Side-chain changes in a nanobody against a LysR family transcriptional regulator

The target, a LysR family transcriptional regulator or possibly one domain of it: MEHKLSLDEFDALEQVSTLKKGAKPSACVNRNAKRLSGIKLIAFRRDGGLELTDNGRQFLFIKQCLDGLRTLADGGSHSLPSAVAQFLARKSHIEAANEPGQWQITERGRESLAESASQA

The starting binder, a nanobody (VHH) of 119 residues: QVQLQESGGGLVQPGGSLRLSCAASGFFIMLKYMYWVRQAPEKGLEWVSTITGIPGDTYYKDSVKGRFTVSRDNAKNTLYLQMNSLKPEDAAQYYCATKSAARKGKTYRGQGTQVTVSS

The predicted pose of the binder on its target:
């Protein structure tokens, strides 16, 4: 019911996010393009190139958030990309750890990770 | 810890419009099926609308089709219900809801927001 992307599909989505204008898409992107377009995570531009939709960009960001939460849940404390840390801290999913520049997961973060198990 | 908080209800004349909001915390709204349900006095809960996770397909009870629009803002983690051409029959307490992935069989629901339609 809730959508779950395979590792191959995630790789393709991430590759579209970094695809330079005019560059040839990889085999990974090509084999996944129809599926990702069908669920509106990517789209074709007028020039025929591939780009992320707003949904695609938001989904990748949420995936980064889930990866961050999983890392913290498994390892105690860790640094995170700034945008991810700001978002998760604002939502009380993480808090500053004892080590400078590092974060640790809260109980709210653990619950949110558990509610996202089909995607993590 | 999962919380859903509805707002935006009020008193409106027949034919009027309201926009309901549902602020969610404790999960990512983009990843879940979200529901609007309503309950009139002395009635059971009635399904109104659904928005799926990705890609966000929408479904409506026949009696509201064309008048109500469900949507979400993933960055704000907020669900919306735009209600147009309101009828007295639409008066109810409106709730947003979602099913727990972590606790099979559990449904999270907010406290609701009241919609009153009077001439």
């Amino acid at each position: 019911m809730e959508h779950k992307l395979s590792l191959d599909e995630f790789d393709a989505l991430e590759q579209v996010s970094t695809l330079k204008k005019g560059a040839k898409p990889s085999a990974c992107v090509n084999r996944n393009a129809k599926r990702l377009s069908g669920i509106k995570l990517i789209a074709f531009r007028r020039d025929g190139g591939l780009e992320l939709t707003d949904n695609g960009r938001q989904f990748l960001f949420i995936k980064q958030c889930l990866d961050g939460l999983r890392t913290l849940a498994d390892g105690g404390s860790h640094s995170l990309p700034s945008a991810v840390a700001q978002f998760l801290a604002r939502k009380s999913h993480i808090e500053a750890a004892n080590e400078p520049g590092q974060w640790q997961i809260t109980e709210r973060g653990r619950e949110s990770l558990a509610e996202s198990a089909s995607q993590a | 810890q999962v919380q859903l908080q509805e707002s935006g209800g009020g008193l409106v004349q027949p034919g009027g419009s309201l926009r309901l909001s549902c602020a969610a915390s404790g999960f990512f709204i983009m990843l879940k099926y979200m529901y609007w349900v309503r309950q009139a006095p002395e009635k059971g809960l009635e399904w109104v609308s659904t928005i799926t996770g990705i890609p966000g397909d929408t479904y409506y009870k026949d009696s509201v089709k064309g008048r109500f629009t469900v949507s979400r803002d993933n960055a704000k983690n907020t669900l919306y219900l735009q209600m147009n051409s309101l009828k007295p029959e639409d008066a109810a307490q409106y709730y947003c809801a979602t099913k727990s992935a972590a606790r099979k069989g559990k449904t999270y629901r907010g406290q609701g927001t009241q919609v009153t339609v009077s001439s």

The site is mostly helical. The target offers a hydrophobic patch around Phe59, Ile62, Leu66 and Phe87, which meets the binder's CDR1. Its Glu115 draws polar contacts from CDR1 and CDR3, while its N-terminus and the stretch from Ile39 to Leu41 lie against CDR2. Numbering is sequential along each chain and follows no antibody scheme.

All structures and effects on binding described here are computed, and none is measured. Each mutant is made from the best design so far, the incumbent, and compared with it.

G26S adds a small hydroxyl side chain in CDR1, where the glycine only grazes the target's Arg108, Glu111, Ser112 and Glu115. The mutant ranks higher and becomes the incumbent. Ser26 forms a hydrogen bond to target Glu111, and its backbone forms another to Ser112. These bonds probably outweigh the contacts that CDR2 loses with target His3 and Ile39.

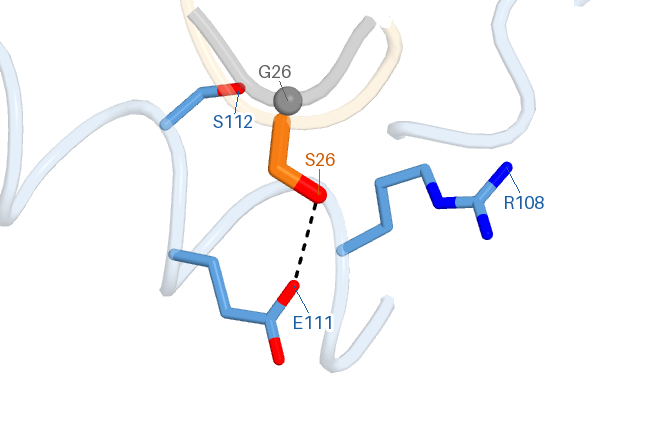
G26S, with the old residue in gray, the new side chain in orange and the target's Arg108, Glu111 and Ser112 in blue. The close-ups each come from a single predicted structure, whose polar contacts are dashed; the text follows the consensus of the predictions, so the two can differ.

Y33F removes the hydroxyl from a CDR1 tyrosine that rests against target Met1 and Glu2 and hydrogen-bonds to the Met1 backbone. The change is predicted to be harmless but no help, so Tyr33 stays. Phe33 retains only the packing with Met1, which suggests that the hydroxyl's bond is worth little.

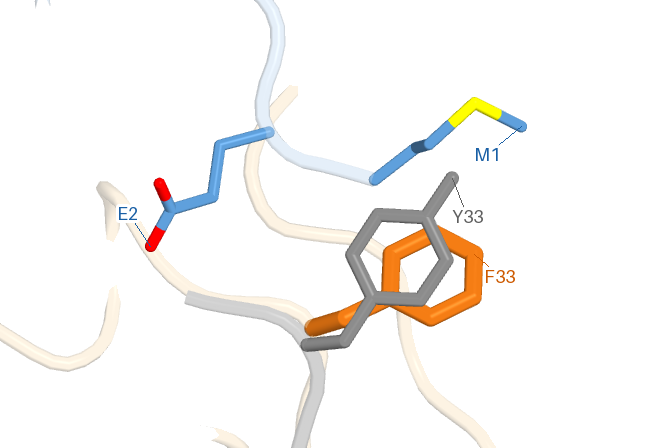
Y33F beside the target's Met1 and Glu2.

F27L replaces a CDR1 phenylalanine whose ring lies against target Glu115 and whose backbone bonds to Ser112. By the score, this mutant is inferior. Leu27 keeps the backbone bond but now meets target Phe87, Lys91 and His93, while the binder's Ser26 loses its bonds to Glu111 and Ser112. The ring may hold the loop in a position that lets its neighbor make those bonds.

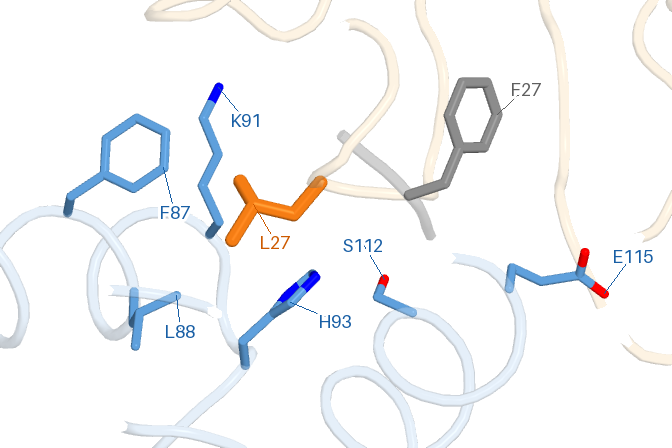
F27L among the target's Phe87, Lys91, His93, Ser112 and Glu115.

In CDR2, P55A changes a proline that touches target Lys40 and makes a backbone hydrogen bond to target Asn55. The change is computed to be favorable and joins G26S in the incumbent. The binder's Ala55 sits against target Ile39, and target Asn55 now bonds to both the backbone of binder Ile54 and framework Arg72. Removing the proline ring plausibly lets the loop settle into a better fit.

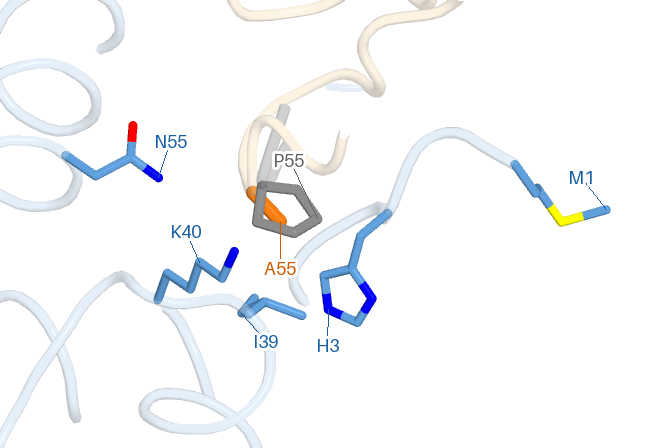
P55A with the target's Ile39, Lys40 and Asn55.

M30N puts a short amide in place of the CDR1 methionine that lies along target Asn55, Gln58 and Phe59. The mutant ranks far lower. Asn30 makes only glancing contact with target Gln58 and Ile62, and the bonds from binder Ile54 and Arg72 to target Asn55 disappear. Asparagine is probably too short and too polar to cover this part of the helix.

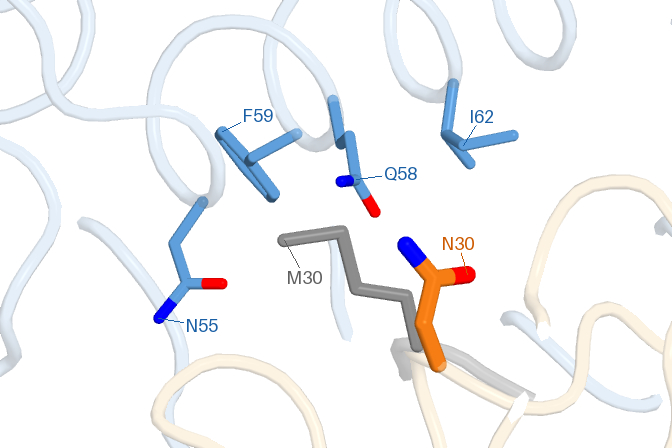
M30N facing the target's Asn55, Gln58, Phe59 and Ile62.

Y33W enlarges the ring of binder Tyr33, which in the incumbent has packing and hydrogen bonds with both Met1 and Glu2 of the target. The ranking is about the same, and the incumbent stands. Trp33 still touches both residues and bonds to the Met1 backbone, though the backbone bond to Glu2 is gone. The larger ring finds no new partner.

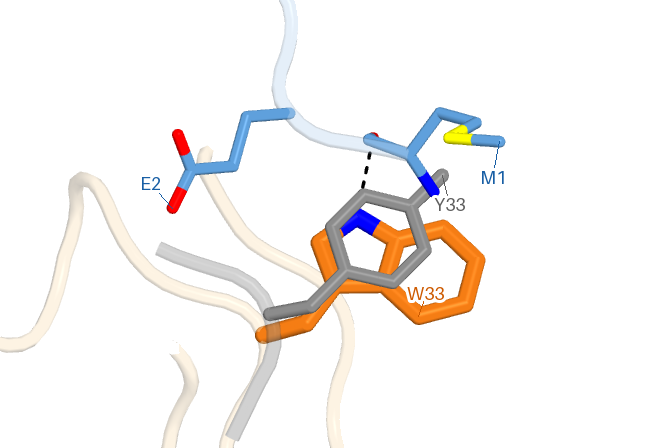
Y33W next to the target's Met1 and Glu2.

M30I brings a branched hydrophobic residue to the place where binder Met30 meets target Asn55, Gln58 and Phe59. It is predicted to be harmful. Ile30 contacts target Gln58, Phe59 and Ile62 but no longer Asn55. Since both replacements lose that contact, methionine's length and flexibility seem to matter along with its nonpolar character.

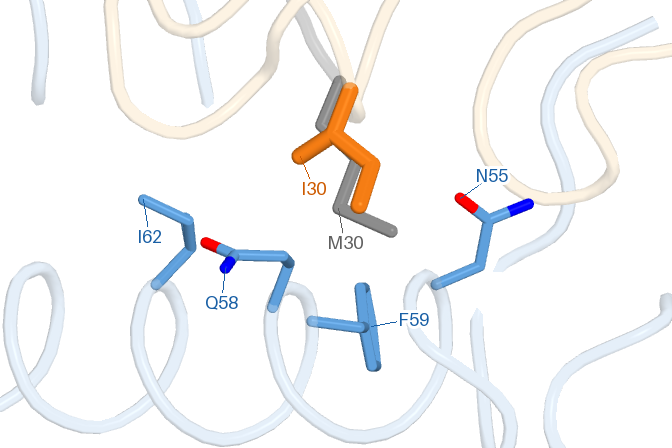
M30I with the target's Asn55, Gln58, Phe59 and Ile62.

S100T adds a methyl group to the CDR3 serine that hydrogen-bonds to target Glu115. This mutant ranks below the incumbent. Thr100 has a hydroxyl but hardly reaches the glutamate. The binder's Tyr108 also loses its bond to Glu115, and its Ala102 loses contact with target Ala114. The branch may disturb the close arrangement of CDR3 around the carboxylate.

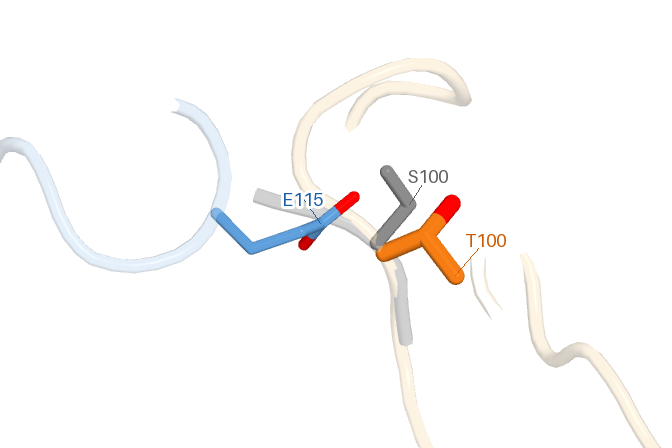
S100T and the target's Glu115.

L31H places an imidazole in CDR1 where leucine nestles against target Phe59, Ile62 and Gln119. The change is computed to be strongly unfavorable. His31 lies near these residues and others, including target Leu66, yet packs well against none. A flat, polar ring is likely a poor match for this largely hydrophobic spot.

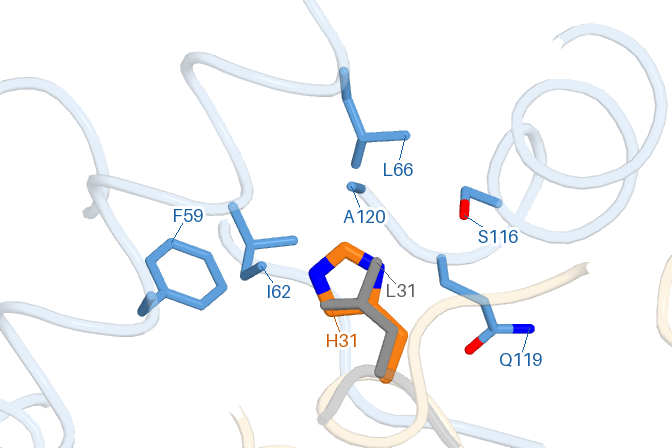
L31H amid the target's Phe59, Ile62, Leu66 and Gln119.

Y33P exchanges the binder tyrosine lying over target Met1 and Glu2 for a proline. By the score it is neither superior nor inferior, and it is not carried forward. Pro33 touches only Glu2 and makes none of the tyrosine's hydrogen bonds. This position's hold on the target's N-terminus appears dispensable, perhaps because chain ends tend to be mobile.

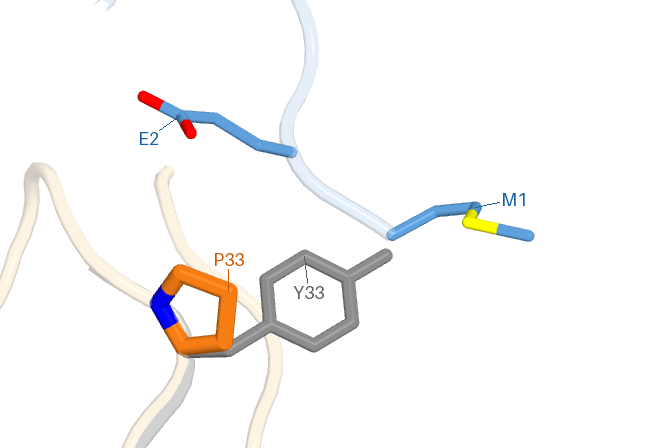
Y33P alongside the target's Met1 and Glu2.

I54H alters the CDR2 isoleucine that contacts target His3, Leu41 and Phe59 and bonds through its backbone to target Asn55. The mutant ranks lower. His54 gains hydrogen bonds to the target's His3 backbone and Gln119, but it gives up Leu41, and binder Arg72 loses its bond to Asn55. The new polar contacts apparently do not repay these losses.

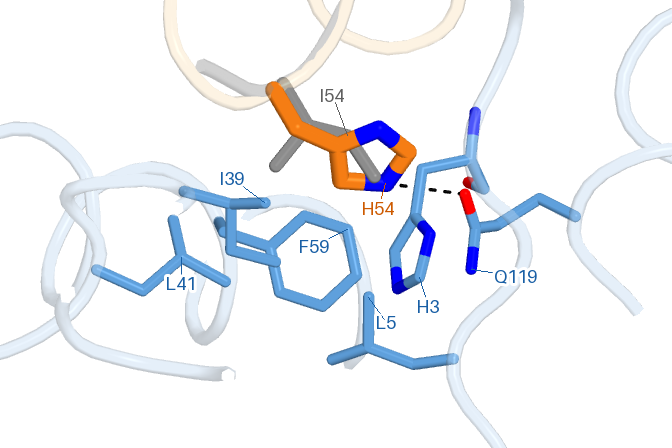
I54H with the target's His3, Leu41, Phe59 and Gln119.

I54S puts a small polar residue at the same position, where isoleucine fits among target His3, Leu41 and Phe59. The prediction is that this change is harmful. Ser54 keeps only Phe59, and the bond from binder Arg72 to target Asn55 is again missing. Serine probably leaves a nonpolar space underfilled.

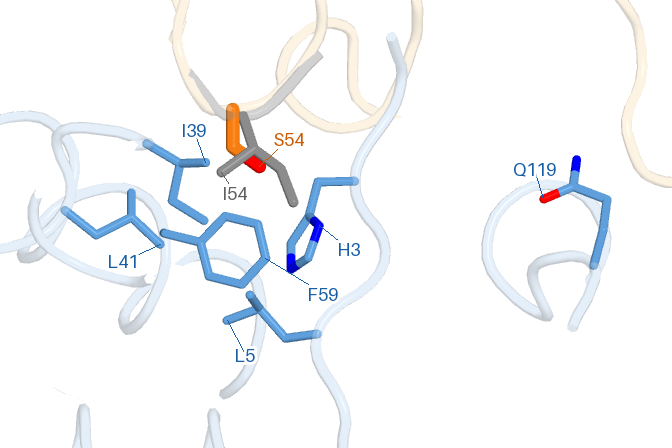
I54S near the target's His3, Leu41 and Phe59.

L31G removes the binder side chain that meets target Phe59, Ile62 and Gln119. The result is inferior by the score. Gly31 makes just a backbone hydrogen bond to Gln119, so lost hydrophobic packing is the likely cost. The drop is smaller than with histidine, suggesting that a gap is easier to accommodate here than an ill-fitting polar ring.

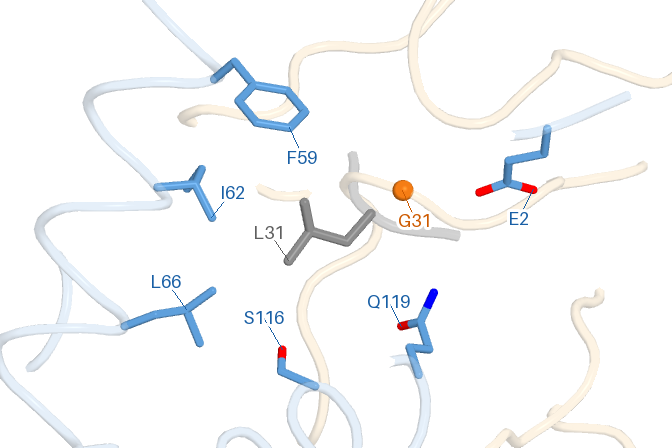
L31G opposite the target's Phe59, Ile62 and Gln119.

S100H swaps the CDR3 hydroxyl bonded to target Glu115 for an imidazole, which can also donate a hydrogen bond. The swap is computed to be unfavorable. His100 only brushes Glu115, and binder Ala102 loses its contact with target Ala114. As with threonine, a larger residue seems unable to reproduce the serine's bonding geometry.

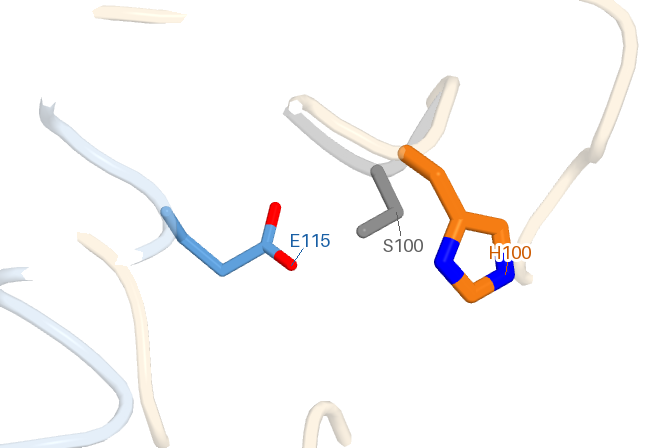
S100H beside the target's Glu115.

I54W sets a large aromatic ring where binder Ile54 touches target His3, Leu41 and Phe59. It ranks lower than the incumbent. Trp54 spreads over target Glu2 through Leu5, Phe59 and Gln119, and bonds to the His3 backbone. However, binder Leu31 loses its packing with Gln119. Like histidine and serine, tryptophan also gives up target Leu41 and the backbone bond to target Asn55, so that particular fit may count for more than broad contact.

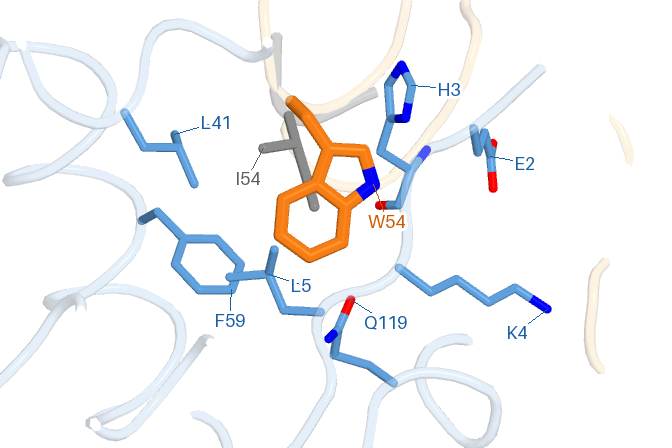
I54W with the target's Glu2, His3, Lys4, Leu5, Leu41, Phe59 and Gln119.

K99N removes a positive charge from CDR3, at a lysine only marginally in contact with target Glu115. The mutant ranks about level with the incumbent, which is retained. Asn99 is just as peripheral, which may explain why the change matters so little.

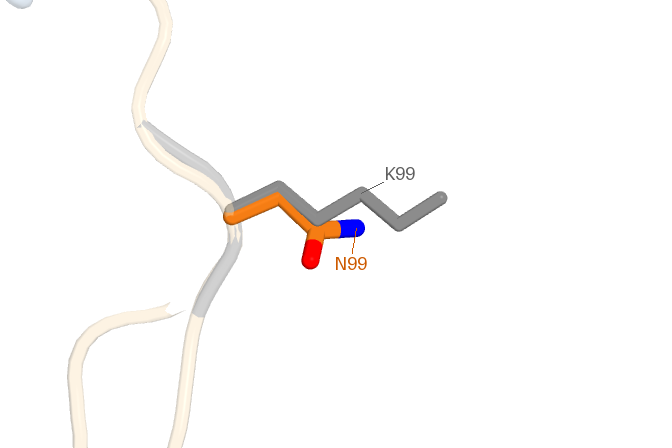
K99N, with no target residue close enough to be drawn.

The best design overall is G26S+P55A. It ranks far higher than the starting nanobody, and its interface is predicted with moderate confidence.

Its sequence: QVQLQESGGGLVQPGGSLRLSCAASSFFIMLKYMYWVRQAPEKGLEWVSTITGIAGDTYYKDSVKGRFTVSRDNAKNTLYLQMNSLKPEDAAQYYCATKSAARKGKTYRGQGTQVTVSS

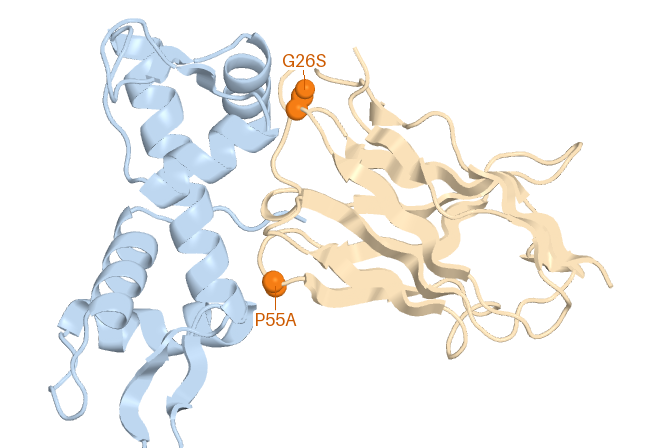
The whole final complex, with the target in pale blue, the binder in pale orange and the side chains changed by G26S+P55A as orange spheres.

Against this target, the predictions favor well-fitted nonpolar side chains around its Phe59: a long, flexible methionine at binder position 30, leucine at 31, and isoleucine at 54, reaching target Leu41. They also prefer phenylalanine to leucine at binder position 27. The binder's Phe28 sits among target Ile62, Cys65, Leu66, Leu69, Phe87 and Leu88 and looks central, although no mutant tests it.

Around that core, the predictions favor small residues in the binder: serine at 26 to bond with target Glu111 and Ser112, alanine over proline at 55, and serine at 100, which joins Lys32, Tyr108 and the Ala101 backbone in holding target Glu115. Binder positions 33 and 99 tolerate the replacements tried but gain nothing from them. The predictions argue against polar or shortened side chains at 30, 31 and 54, against extra bulk at 54 and 100, and against new contacts that come at the expense of the existing packing and hydrogen bonds.